Side-chain changes in a minibinder for a Patella caerulea CARD domain-containing protein

The target was a CARD domain-containing protein from Patella caerulea, possibly only one domain of it.

Target sequence: MATEDERSRGRMNDSDYDVIQRNTPYLREQLIGKDIVDIMFAKHIINRDQVVEVDKQMKKSRPEGIRVLLGFLMDSGGVNAMEPFIECLNDAGFKHVADKLKRDRQVTADAKYVD

Starting binder sequence: SLEQPLRDELEVVRRILALYERLIRIYEANGGRISPETYARFRAGLREERARENELERLIAAA

Predicted structure:
Amino acid sequence: MATEDERSRGRMNDSDYDVIQRNTPYLREQLIGKDIVDIMFAKHIINRDQVVEVDKQMKKSRPEGIRVLLGFLMDSGGVNAMEPFIECLNDAGFKHVADKLKRDRQVTADAKYVD
Amino acid sequence: SLEQPLRDELEVVRRILALYERLIRIYEANGGRISPETYARFRAGLREERARENELERLIAAA
């Protein structure tokens, strides 16, 4: 309980970080409800204190709560957090969002190696 | 107030309890398609959140 969740899992790798950052306005618009937050906790992407903070911010403004959630994902969800995040999106009923992120991730990866 | 952060956490804990209960029901309905390790993790998570719920209720009652 105390070790991995109490210590940050690490910053998301630069490529995936950029994909999330570029898609933040889209994600703020599309992500509705709290299932995505709770599933991210159950998959150990975020800890309970982070869920409480996201929940607090979502009560003020849902888009702001999502921005805070994405910040925790990007800054402390782990180097390879994009994969479990995409799973969470599918589990929470946001397949169209998951598919968009998969596409943008691939485009970003392709552009990096073609150049 | 000192009580409000406890109540905010309790709301989250109860929501996560409902999630774990739902996940466990899905596993049991599907004849164990979810791995035994995942099922055990869900059950452990459920127990942990129930314990936290009880502690928060105690702290709120004492506040």

All structures and binding outcomes described here were predicted by computer, and none was measured.

1. The first candidate carried R52Y, exchanging a positive charge for an aromatic ring in the binder's second helix. The starting design could not be placed reliably on the target, so Arg52 had no assignable partners. When the mutation was introduced, predicted binding weakened. The candidate's position was equally uncertain, leaving no structural explanation, and the starting sequence remained the working design.

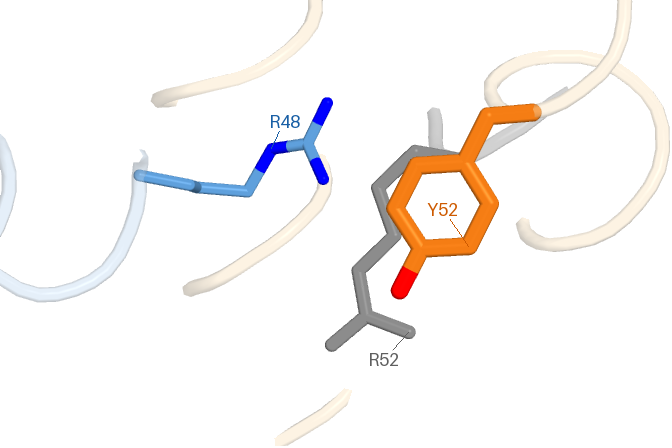
R52Y beside target Arg48, with the old side chain gray, the new one orange and target residues blue. In every panel, a dashed line is a polar contact in that particular model; the text follows the consensus of the predictions, so the two can differ.

2. E48A trimmed an acidic side chain in the binder's second helix, with no established contacts, to a methyl group. In the model, the candidate performed like the working design and was not adopted. Its placement remained unresolved, and the carboxylate appeared to matter little in this background.

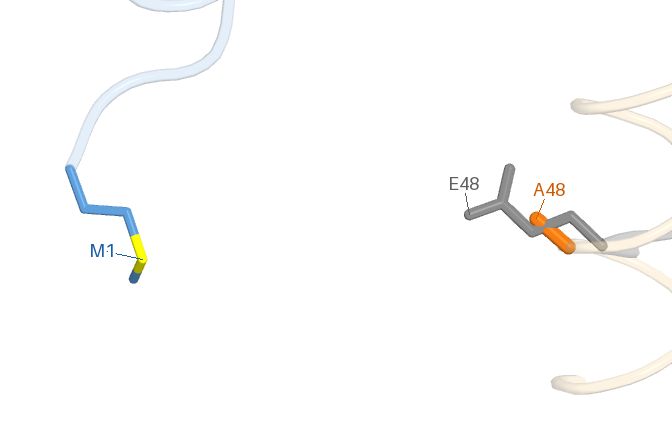
E48A, shown with target Met1.

3. D8Q/L19W removed a charge and added a bulky ring in the first helix, where neither binder Asp8 nor Leu19 had identifiable partners. With the pair introduced, predicted affinity fell, and both were discarded. No dependable binding arrangement emerged, and the loss could not be assigned to either mutation.

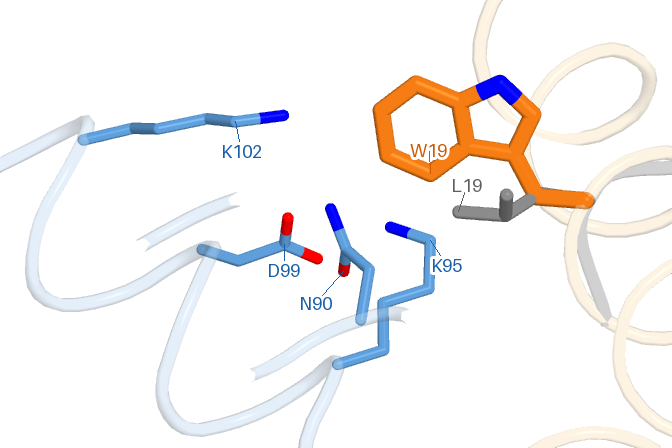
L19W with target Asn90, Lys95, Asp99 and Lys102, the old binder superposed on the new pose.

4. E49Q replaced binder Glu49, a second-helix residue of undetermined contacts, with its neutral amide counterpart. All told, the variant was predicted to bind more weakly and was set aside. Because glutamine is nearly the same size, the charge may have mattered, although the complex was too uncertain to identify a partner.

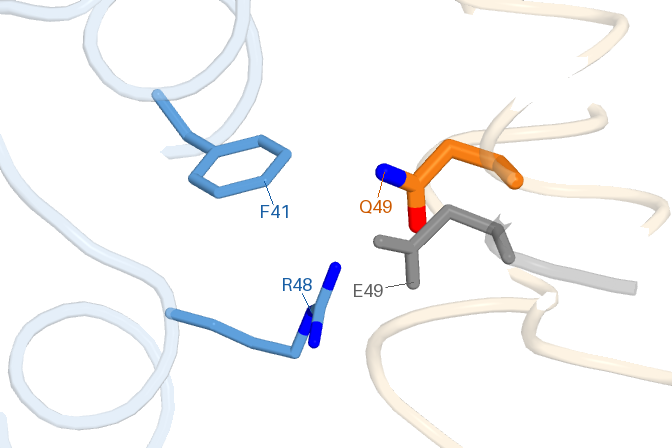
E49Q, shown with target Phe41 and Arg48.

5. V13D put a carboxylate in place of binder Val13, a hydrophobic first-helix residue with no known target neighbours. Modelled binding weakened when it was introduced, so valine stayed. Aspartate is costly to bury and is a poor helix former, but the model offered no trustworthy arrangement against which to check either explanation.

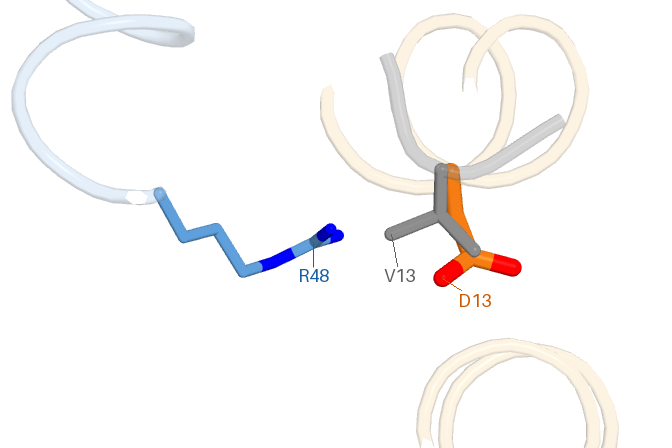
V13D, shown with target Arg48.

6. E9D/L19I shortened binder Glu9 and moved the branch point of Leu19, two first-helix residues whose contacts were undefined. The candidate was predicted to perform about as well as the working design and was not retained. It too lacked a settled position, and the result could reflect either two neutral mutations or opposing effects.

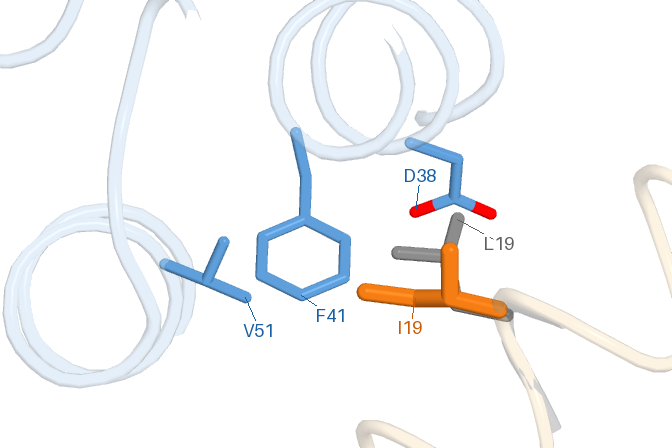
L19I with target Asp38, Phe41 and Val51, the old binder superposed on the new pose.

7. D8K reversed the charge of binder Asp8 in the first helix, still without an assigned partner. The computed affinity fell, and the mutation was dropped. Both candidates lacking Asp8 had now fared worse, perhaps because an acid near a helix's amino terminus tends to stabilise it, but neither yielded a reliable complex.

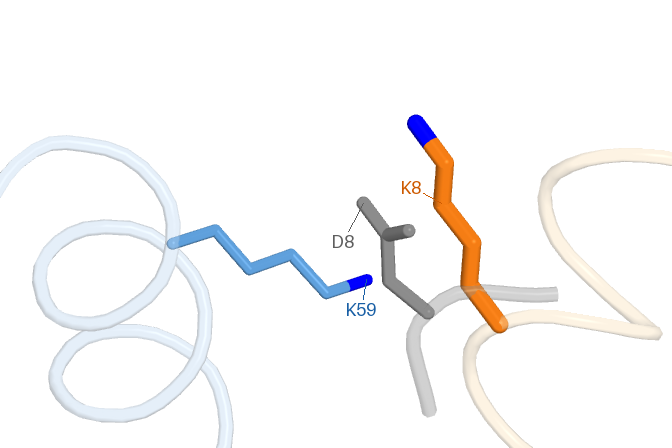
D8K, shown with target Lys59.

8. R22E made the opposite reversal at binder Arg22, further along the first helix and likewise without defined contacts. This variant was expected to bind the target more weakly, and arginine was kept. A preference for positive charge was plausible, though the uncertain placement did not reveal its source.

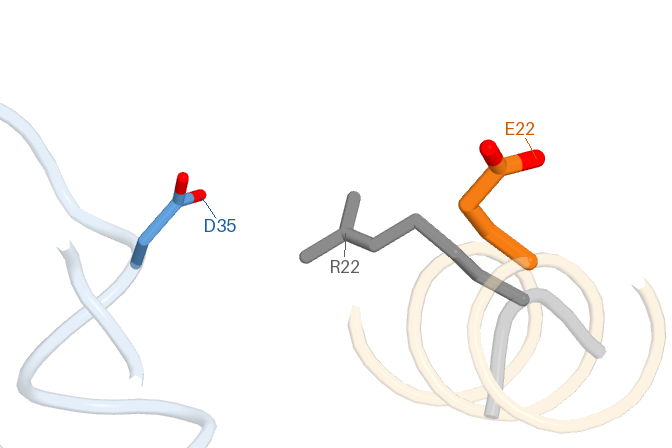
R22E, shown with target Asp35.

9. E9D, now alone, preserved the charge of binder Glu9 while shortening its reach toward any partner, none having been established. When it was introduced, predicted binding weakened, and it was rejected. The complex remained unresolved. Comparison with candidate 6 suggested that L19I had offset a penalty there, although both results rested on doubtful structures.

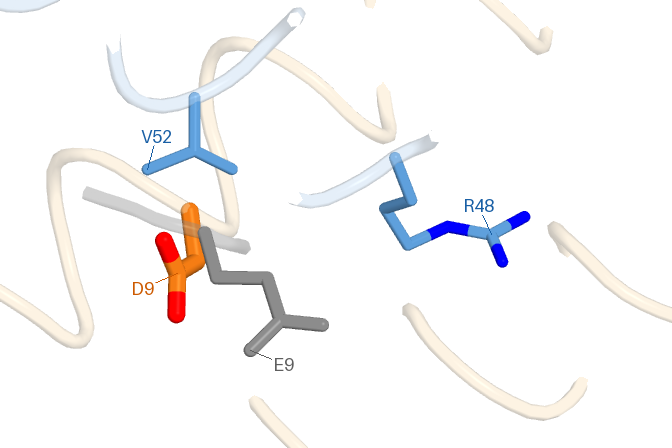
E9D, shown with target Arg48 and Val52.

10. N30G/F42Y removed the side chain of binder Asn30 in the connecting loop and added a hydroxyl to Phe42 in the second helix; neither had assignable contacts. The candidate outperformed the working design in the prediction and replaced it. The binder now had a credible position, with Tyr42 grazing target Ala42 and Gly30 making no persistent target contact. Glycine may have eased the turn between the helices, or tyrosine may have suited a partly polar surface, but their contributions were not separated.

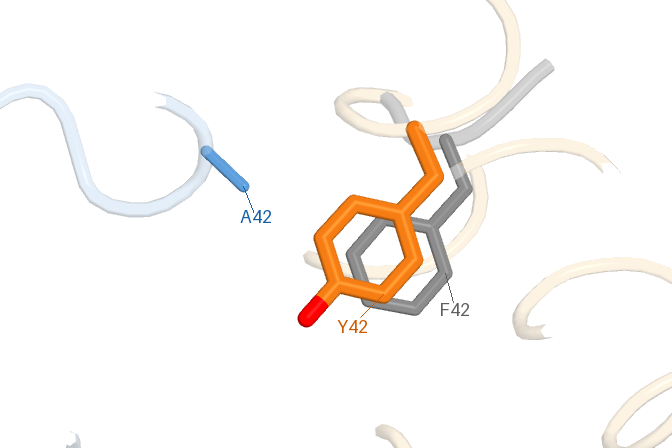
F42Y, shown with target Ala42.

11. V13E/R22E placed two acids in the first helix. Binder Val13 had lightly touched target Arg48, while binder Arg22 had formed a salt bridge with target Asp35. With both introduced, predicted affinity fell sharply, and the pair was discarded. The binder could no longer be placed reliably. Glu22 would have faced a like charge, a likely penalty, but acids at positions 13 and 22 had each been unfavourable earlier, so both may have contributed.

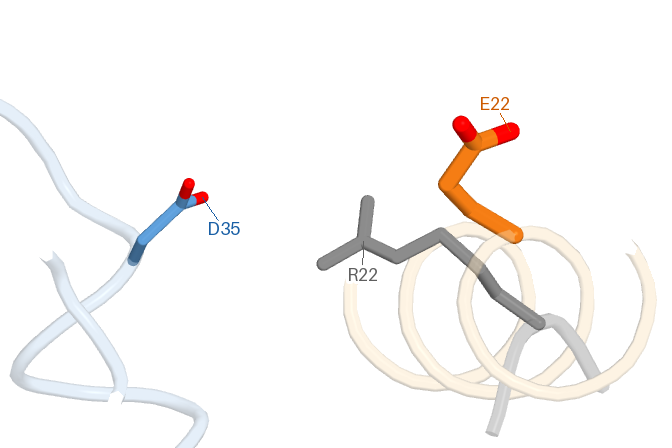
R22E of the double mutant, shown with target Asp35.

12. L6Y introduced an aromatic ring at binder Leu6, early in the first helix and without lasting target contact. All told, the variant was predicted to bind much as before, and leucine was retained. Tyr6 did not engage the target either, presumably because this position lay outside the interface.

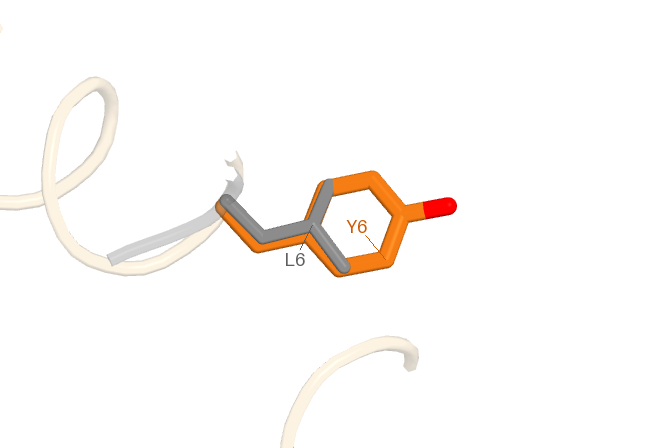
L6Y, with no target residue near enough to be drawn.

13. Y20L substituted a smaller aliphatic side chain for binder Tyr20, which had packed against target Ala42 from the first helix. When it was introduced, predicted binding improved greatly, and the candidate became the working design. Leu20 itself only brushed Ala42, but binder Leu19, Leu23 and Arg41 gained packing against target Asp35, Ile39 and Lys43, respectively. Binder Val12 lost its packing against target Val52, as did binder Arg15 against target Asp38. The ring had probably acted as a spacer, and removing it allowed the surrounding side chains to settle onto the target.

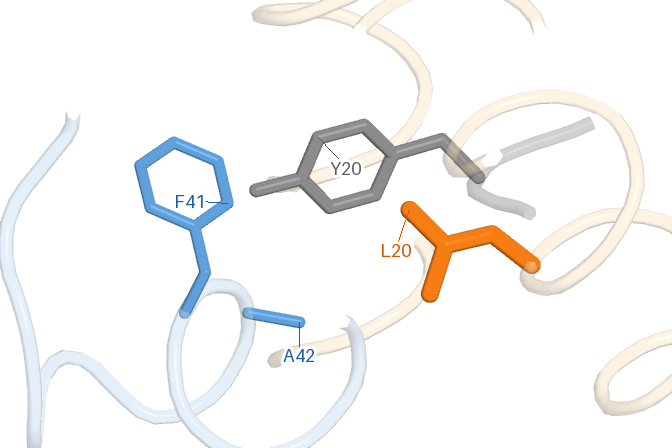
Y20L, shown with target Phe41 and Ala42.

14. L19V shortened binder Leu19, which had lain against target Asp35, Asp38 and Ile39. The candidate was predicted to underperform the working design by a wide margin and was rejected. Val19 reached only Ile39. Binder Glu11 lost its salt bridge to target Lys59, and binder Glu9 and Val12 lost packing against target Val52 and Asp55. Binder Arg15 regained packing on target Asp38, while binder Arg41 came close to the like charge of target Lys43. Valine was apparently too short to span this patch, and the helix may have shifted in response.

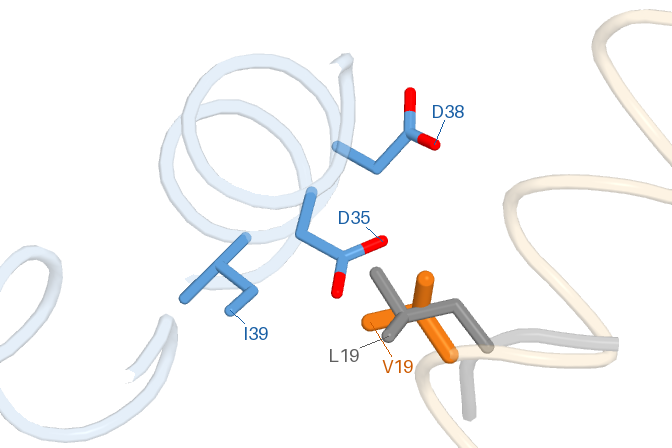
L19V, shown with target Asp35, Asp38 and Ile39.

15. E11Q neutralised binder Glu11, the first-helix partner of target Lys59 in a salt bridge. With this mutation, modelled affinity fell, and glutamate was kept. Gln11 made only glancing contact with the lysine, and binder Glu9 and Val12 lost packing against target Val52 and Val51. Since the size hardly changed, the charge pair had probably helped secure this end of the helix.

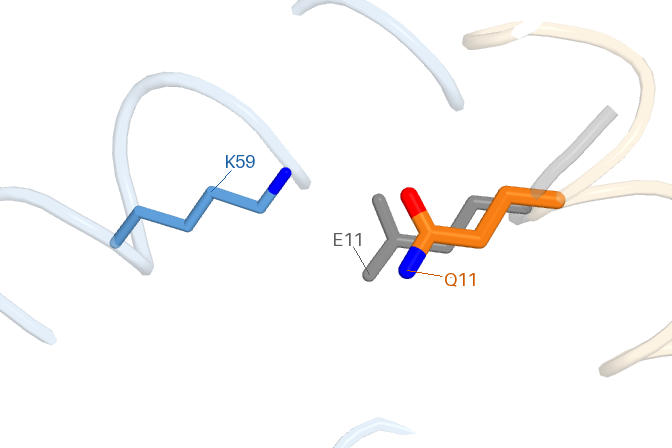
E11Q, shown with target Lys59.

16. L20W/L23V enlarged binder Leu20, which had just touched target Ala42, and shortened binder Leu23, which had packed against target Ile39. The variant was expected to bind far more weakly and was not kept. Trp20 packed against target Phe41 and Ala42, and binder Val12 regained target Val52, but Val23 had no stable contact. Binder Leu19 also left Ile39, and binder Tyr42 lost its packing on target Lys43 and its hydrogen bond to target Asp91. A large ring may again have propped the interface open, as inferred for Tyr20, although the shorter Val23 could also account for the loss.

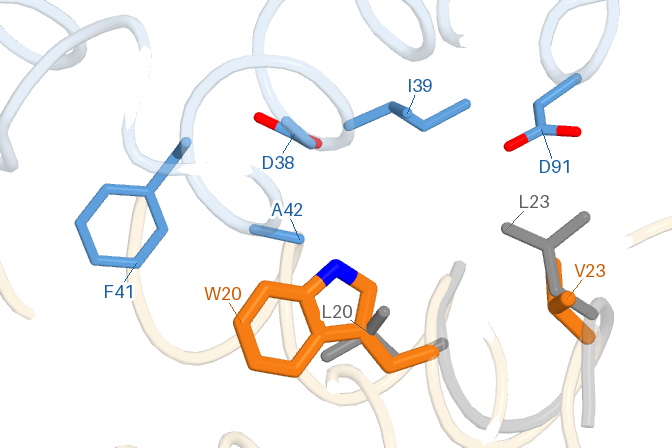
L20W/L23V, shown with target Asp38, Ile39, Phe41, Ala42 and Asp91.

17. T38S removed a methyl group from binder Thr38, a second-helix residue in marginal contact with target Lys43 and Asp91. When it was introduced, computed binding improved, and the mutation joined the working design. Ser38 formed hydrogen bonds with both residues. In the binder's loop, Arg33 gained a backbone hydrogen bond to target Asn90 and a hydrogen bond to the backbone of Asp91. Binder Tyr42 gained packing on target Ile39, while binder Glu9 lost it on target Val52. Without the methyl, the hydroxyl could probably orient more freely and the loop approach more closely.

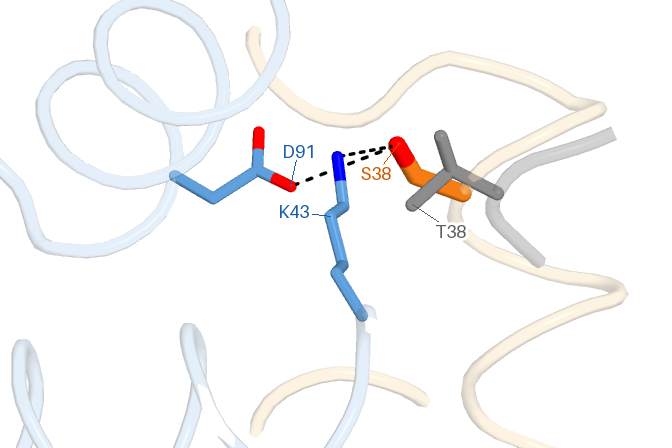
T38S, shown with target Lys43 and Asp91.

18. E9Y/S38E altered polar contacts in both helices. Binder Glu9 had packed against target Arg48 and formed a salt bridge with it, while binder Ser38 had hydrogen-bonded to target Lys43 and Asp91. The candidate fell far short of the working design in predicted binding and was discarded. Tyr9 packed against target Arg48 and Val52 and hydrogen-bonded to target Asp49, but Glu38 found no steady partner. Binder Arg15 gained packing on target Asp38, whereas binder Leu19, Leu23 and Arg33 lost contacts with target Asp35, Ile39 and Asn90, respectively. The missing salt bridge and a longer, acidic side chain near Asp91 were both plausible causes.

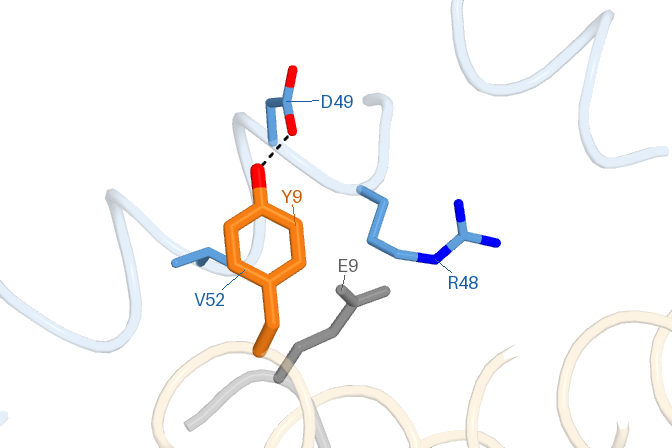
E9Y of the double mutant, shown with target Arg48, Asp49 and Val52.

19. R41W replaced binder Arg41, which had extended from the second helix across target Ala42, Lys43 and His44. With tryptophan introduced, predicted affinity fell, so arginine remained. Trp41 contacted only His44, although binder Arg33 gained packing against target Asn90. The rigid ring seemed less able than a long, flexible chain to follow this surface.

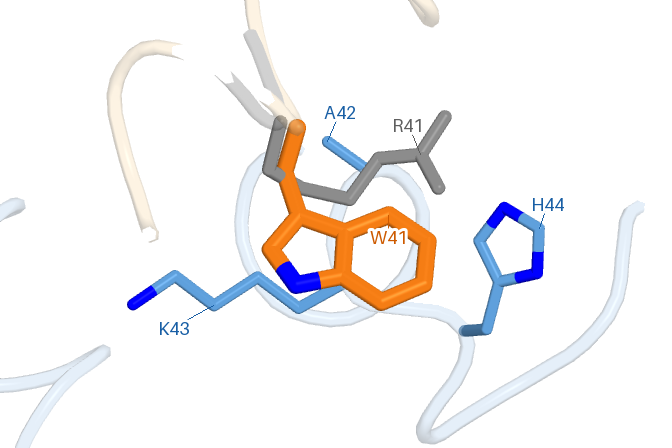
R41W, shown with target Ala42, Lys43 and His44.

The best design overall was candidate 17, carrying Y20L/N30G/T38S/F42Y. It was predicted to bind far better than the starting design, through a well-defined interface.

Final binder sequence: SLEQPLRDELEVVRRILALLERLIRIYEAGGGRISPESYARYRAGLREERARENELERLIAAA

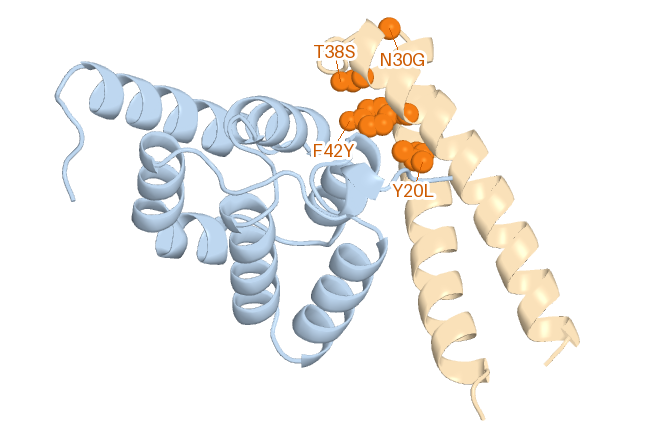
The final complex, with the target pale blue, the binder pale orange and side chains differing from the start as orange spheres.

The predictions favoured a first helix with aliphatic side chains at its centre: binder Leu19 across target Asp35, Asp38 and Ile39, Leu23 on Ile39, and Ile16 on Asp38 and Phe41. Position 20 did best with leucine, leaving room for its neighbours to pack. Complementary charges surrounded this patch, pairing binder Glu11 with target Lys59, Arg22 with Asp35, Arg15 with Asp38 and Asp55, and both Glu9 and Glu49 with Arg48. The roles of Arg15 and Ile16 were inferred from structure alone.

Around target Lys43 and Asp91, the models favoured a small hydroxyl side chain at binder position 38 and a flexible arginine at 41, supported by hydrogen bonds from Tyr42 and Arg33. Tyr42 entered together with Gly30, so its separate value remained unknown. The predictions argued against large rings at binder positions 20 and 41, valine at 19, and removing or reversing the paired charges, and less certainly against valine at 23 and acids at 13 and 38.